# Designing a minibinder for a bacterial DUF4258 domain-containing protein

Target sequence: MTFPVLVQSQLDGLVRLTRERWKHIEEKIQKGERRPDITMITQTLKDPEEIRASNHDPEVHLYYRAYGSRWSVVVIKHDPHGSFVLTAYMADRVKQGGLLWRKS

Starting binder: MSDEELRRYFSEEEYRRLREEAGREYPDLIRELGISLEEFVDALLRFILIISEQSDSGEIDWDGAVSYVEDRFRLSR

Backbone model:
Amino acid sequence: MTFPVLVQSQLDGLVRLTRERWKHIEEKIQKGERRPDITMITQTLKDPEEIRASNHDPEVHLYYRAYGSRWSVVVIKHDPHGSFVLTAYMADRVKQGGLLWRKS
Amino acid sequence: MSDEELRRYFSEEEYRRLREEAGREYPDLIRELGISLEEFVDALLRFILIISEQSDSGEIDWDGAVSYVEDRFRLSR
């Protein structure tokens, strides 16, 4: 697999997933944490159900995609040099935040 | 949100423990970024709030937090 993985996102252009970020997520999965794998991260960026802006940092966007009763959440940051994945996790519900986009 | 408003979400004990841990674990990174320990800690607290707003877990994603802090200050120079 070639890094960085570049994903055309729904709202934020090309989003990069670096080897360092994926390695840290992968290590958490290997320790038994429930986290989106690289397929789920890619799908969540390409085809989210909702995208929300963080209440604490407007340059942070959260992409949500439903997987059964849980949500894949991919947290990205937009900066002048492009967007990149900060982290990803599974959540029980979509929490409130500034709605940027919702799938119709 | 100001850094002062941000700190109100955390107890003095939580802030002190985070400050001590950050200073012990990331001194080289703080030096490379050219910022104070307080600035580093305030950015960590902001990331923690971002994640806690979207997750019910109290567990800190340190690798994500450090990445967020690095990006937050990389362009300040």

All structures and effects here come from comparing predicted interfaces, and none was measured.

## Helices 3 and 4

What does R46K/D61V/G64V do to the starting binder?

It comes out behind in the prediction. The mutations keep a positive charge in helix 3, remove a loop acid and add bulk to helix 4. Neither design settles into a reliable position on the target, so contacts cannot explain the difference. The start remains the reference.

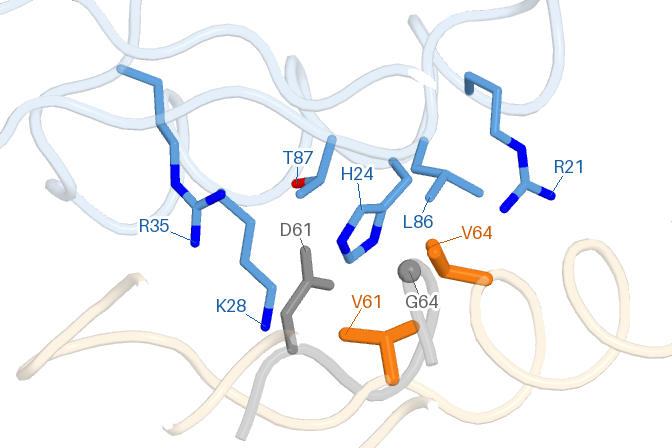
G64V and D61V near target Arg21, His24, Lys28, Arg35, Leu86 and Thr87, with old side chains gray, new ones orange and target residues blue. These views use one predicted model apiece and draw its polar contacts as dashes; only those that persist from model to model count as bonds in the text.

How does F47Y, in helix 3, fare?

This design is a poorer predicted binder and is dropped. Tyrosine adds a hydroxyl to the ring, but the placement is still too uncertain to show what it meets.

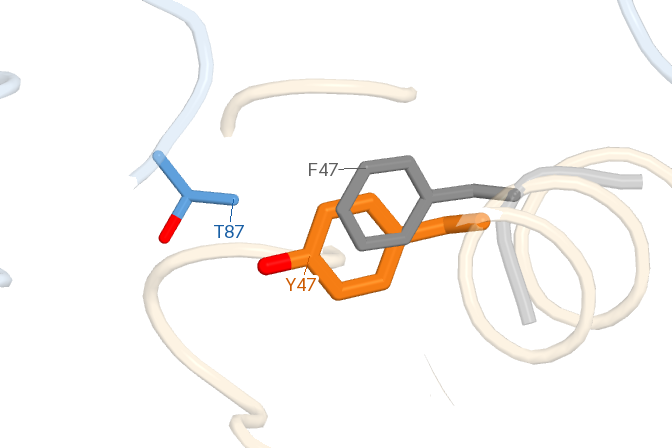
F47Y with target Thr87.

What about S67V, in helix 4?

It is more likely to bind, by the model, and becomes the reference. The binder now has a defined position, with Val67 against target Phe84. A nonpolar side chain probably covers that ring better than serine can.

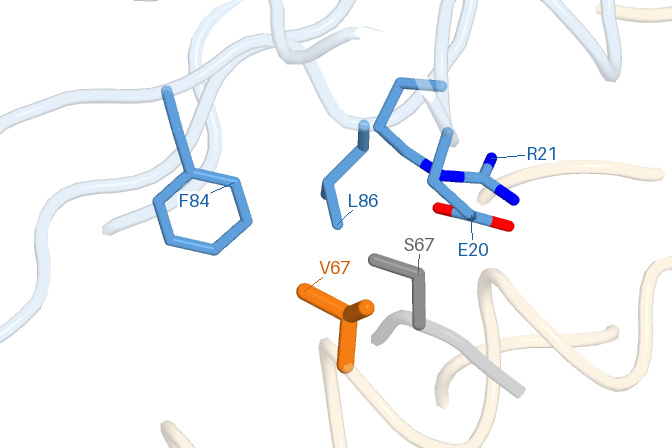
S67V with target Glu20, Arg21, Phe84 and Leu86.

What happens with L49N/D61E?

The design falls far behind in the prediction and is discarded. In the reference, Leu49 of helix 3 rests on target His56, while the loop's Asp61 forms a salt bridge with target Arg21 and hydrogen-bonds to His24. With a polar residue at 49 and a longer acid at 61, the model can no longer place the binder reliably. Either mutation could be responsible.

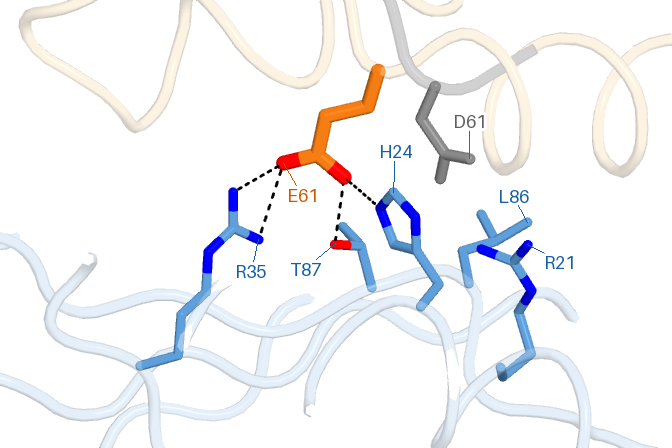
D61E with target Arg21, His24, Arg35, Leu86 and Thr87.

What does G64A change in helix 4?

It gives a better predicted binder, which becomes the reference. Glycine only grazed target Arg21, whereas alanine's methyl reaches Leu86, as binder Phe47 now does too. The added nonpolar contact and alanine's preference for helices may outweigh the salt bridges lost from binder Glu59 to target Lys28 and from Asp61 to target Arg21.

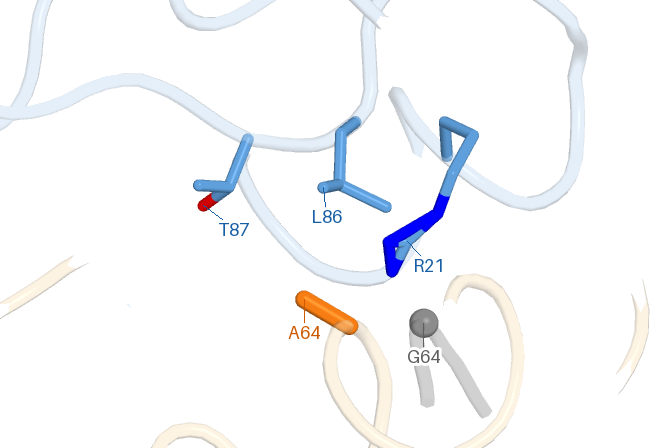
G64A with target Arg21, Leu86 and Thr87.

## Helices 1 and 2

Does Y9R/R19A make a difference?

It is less likely to bind, by the model, and is not kept. Position 9 only brushes target His56 with either side chain, and position 19 makes no lasting contact. The cost may be indirect, since binder Asp63 loses its salt bridges to target Arg21 and Lys28, and binder Asp56 moves near the like-charged target Asp92.

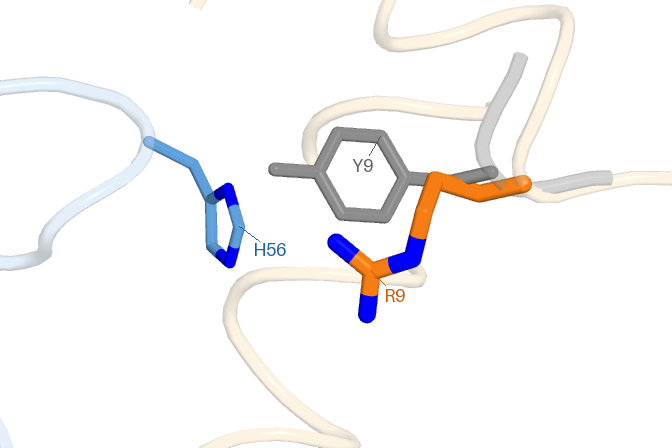
Y9R with target His56.

## The loop after helix 3 and its flanking helices

How does E53G/E59S/F73I compare?

It comes out ahead in the prediction, and all three mutations enter the reference. The loop's Glu53 hydrogen-bonded to target Ser54 and Asn55 and lay against His56, while glycine just skims Lys95. Positions 59 and 73 stay clear of the target. Glycine may let the loop relax, but the contacts, mostly losses, do not explain the gain.

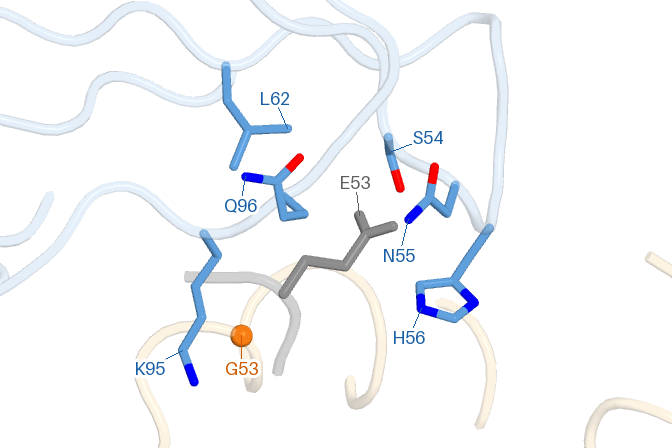
E53G with target Ser54, Asn55, His56, Leu62, Lys95 and Gln96.

What comes of D71S/L75S, in helix 4?

The result is a better predicted binder and the new reference. Asp71 formed a salt bridge with target Lys77 but sat near the negative Asp79. Ser71 hydrogen-bonds to both and still touches Phe84, plausibly relieving repulsion. Ser75 gives up most of leucine's contact with Asp79, and the backbone of binder Leu49 and Ile50 gains hydrogen bonds to target Lys95. Neither mutation can be credited alone.

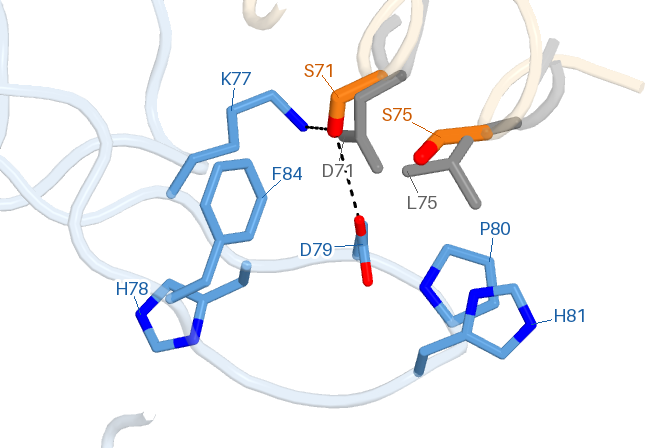
D71S and L75S with target Lys77, His78, Asp79, Pro80, His81 and Phe84.

What if G53E/V67S/S75L restores three starting residues?

The design is a much poorer predicted binder, so the reference stands. Val67 nestled among target Arg21, Phe84 and Leu86, which serine hardly reaches. Glu53 now meets target Tyr89 and Ala91, and Leu75 meets Asp79 and Pro80. Given the earlier effect of S67V alone, losing valine is the likeliest cause, though the others may contribute.

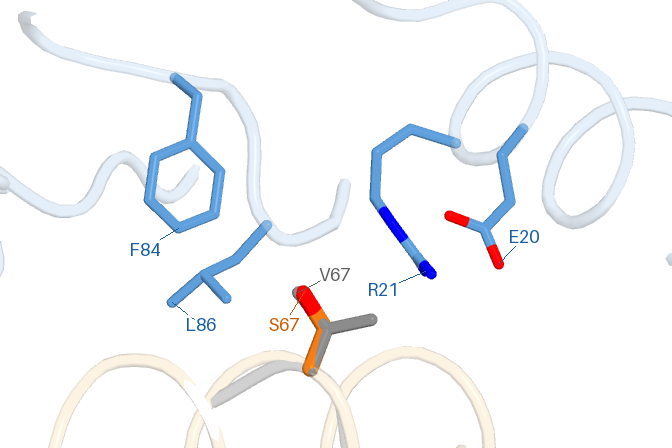
V67S with target Glu20, Arg21, Phe84 and Leu86.

How does the loop respond to S57V?

The prediction is about level, and the mutation is not kept. Neither side chain holds a contact with the target. Binder Ser55 gains hydrogen bonding to the backbone of target Met90, perhaps offsetting the lost bonds to Lys95 and the salt bridge between binder Asp63 and target Arg21.

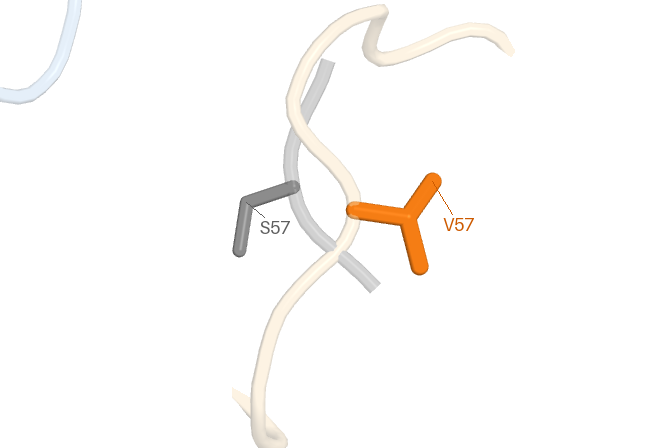
S57V, with no target residue close enough to draw.

What is the effect of D56S/D63N?

It is about as likely to bind, by the model, and the reference stays. Loop position 56 is away from the target in both designs. In helix 4, Asp63 formed salt bridges with target Arg21 and Lys28, whereas neutral asparagine hydrogen-bonds to Arg21 and still leans on His24. A polar side chain therefore seems sufficient here.

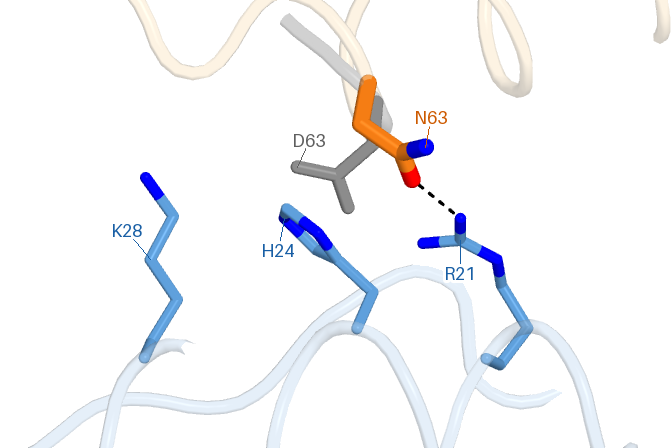
D63N with target Arg21, His24 and Lys28.

Where does F47V/Q54M lead?

It lands far behind in the prediction and is set aside. Phe47 in helix 3 touched target Leu86, which the shorter valine misses. The loop's Gln54 lay against target Tyr89, while methionine only grazes Lys95. The whole binder shifts, pulling its Arg46 and Leu49 off target His56. Losing the ring may remove a support, but the mutations are not tested separately.

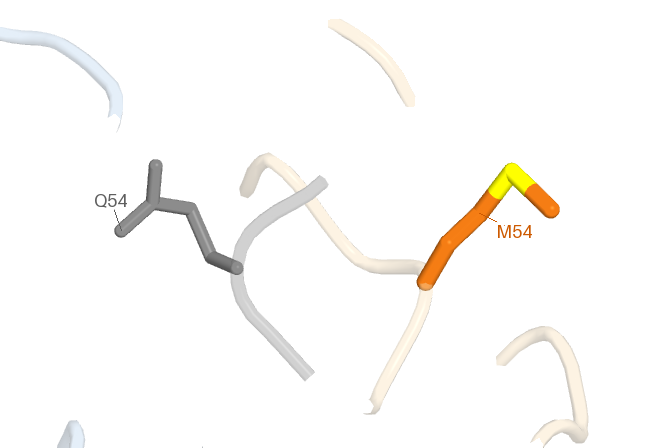
Q54M, with the old binder laid onto the new pose and no target residue close enough to draw.

What does I51K do in helix 3?

It is far less likely to bind, by the model, and is discarded. Ile51 sat against target Tyr89, and with lysine the binder has no dependable placement. A charge is probably costly where a nonpolar side chain covered an aromatic ring.

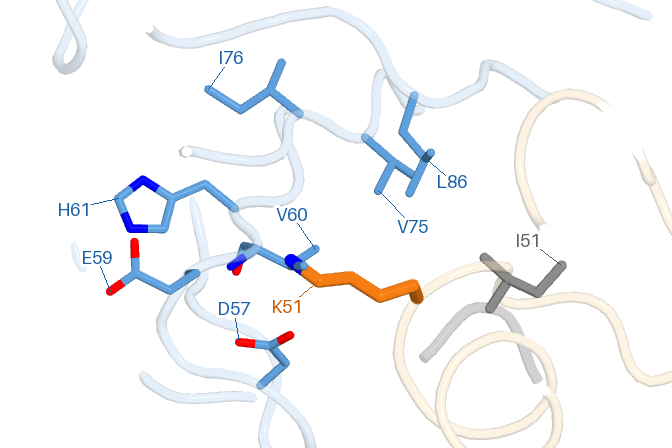
I51K laid onto the earlier design's pose, with target Asp57, Glu59, Val60, His61, Val75, Ile76 and Leu86.

And I51M, at the same position?

This is a poorer predicted binder, also dropped. Methionine keeps the contact with target Tyr89 and adds Thr87, but binder Met1 leaves target His56 and the backbone bonds to target Lys95 disappear. Together with lysine, this suggests that the site prefers a compact, branched nonpolar residue to a long, flexible one.

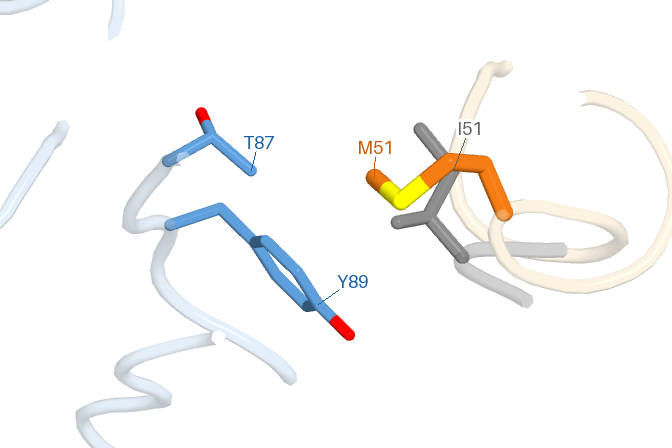
I51M with target Thr87 and Tyr89.

## The face of helix 4

How does V67F turn out?

It comes out behind in the prediction, so valine stays. Phenylalanine touches the same target Arg21, Phe84 and Leu86, but binder Phe47, Tyr68 and Ser71 lose contact with target Leu86, Val60 and Phe84, respectively. The ring may prop its neighbors away, suggesting that serine offers too little nonpolar surface here and phenylalanine too much bulk.

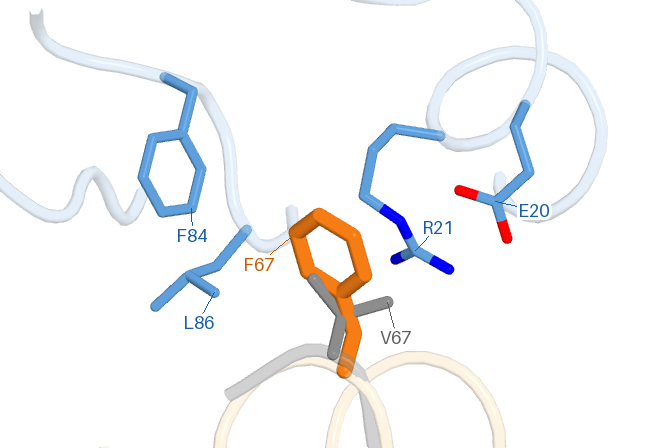
V67F with target Glu20, Arg21, Phe84 and Leu86.

What does S75Y bring?

It is a comparable predicted binder, and the reference keeps serine. Tyrosine lies against target Asp79 and Pro80, which serine only brushed, while binder Ser71 slips off target Phe84. Position 75 appears to tolerate a large side chain without benefiting from it.

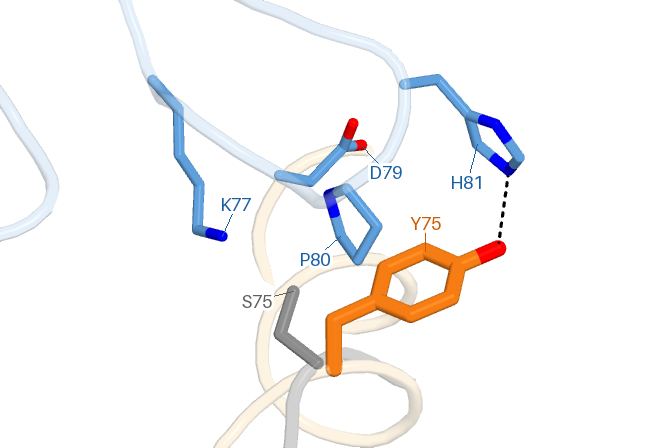
S75Y with target Lys77, Asp79, Pro80 and His81.

## Loop position 54

What follows from Q54I?

The design comes out ahead in the prediction and becomes the reference. Glutamine rested on target Tyr89, and isoleucine extends that contact to Ala91 and Lys95. Binder Ser55 and Asp61 also engage Tyr89, and Ala64 meets target Thr87. A branched nonpolar side chain may seat the loop more snugly. Methionine made little contact here, although it came with F47V.

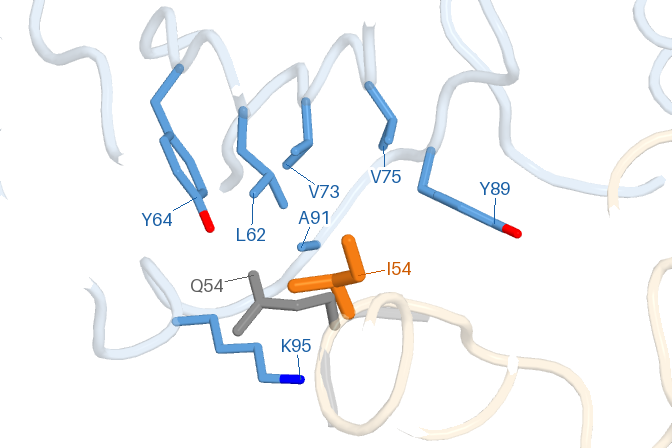
Q54I with target Leu62, Tyr64, Val73, Val75, Tyr89, Ala91 and Lys95.

## What the target wants

The best design carries E53G/Q54I/E59S/G64A/S67V/D71S/F73I/L75S. It is a far better predicted binder than the start, with a confidently modelled interface.

Final binder: MSDEELRRYFSEEEYRRLREEAGREYPDLIRELGISLEEFVDALLRFILIISGISDSGSIDWDAAVVYVESRIRSSR

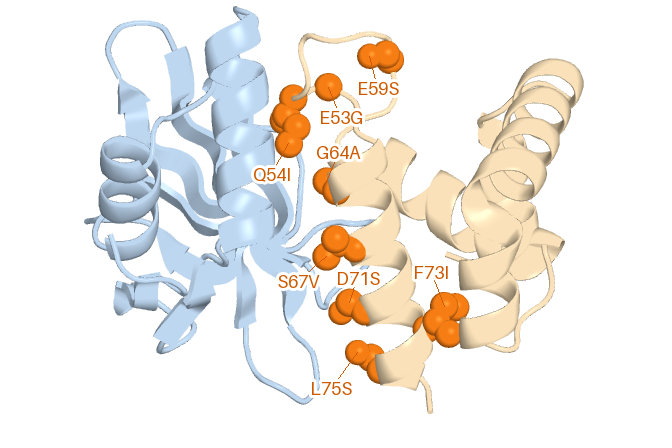
The final complex, with the target pale blue, the binder pale orange and side chains that differ from the start as orange spheres.

The predictions favor well-fitted nonpolar side chains over the target's strands. Single mutations support binder Val67 against target Phe84 and Leu86, Ala64 beside Thr87, and Ile51 and Ile54 against Tyr89. The model also places binder Phe47 on target Leu86, Leu49 on His56, and Ile50 and Tyr68 on Val60, though their individual importance is less certain.

Around this core, the predictions favor complementary polar groups. Binder Asp61 pairs with target Lys28 and Arg35, and Asp63 with Arg21 and Lys28, although asparagine appears acceptable at 63. Neutral Ser71 suits the mixed charges of target Lys77 and Asp79. Binder Arg72 pairs with target Asp57, and the backbone at the end of helix 3 hydrogen-bonds to target Lys95. Binder positions 56, 57 and 75 look tolerant.

The predictions argue against long or charged residues at binder position 51, and against serine or a bulky ring at 67. With less certainty, they also discourage shrinking Phe47, making Leu49 polar or placing an acid next to target Asp79.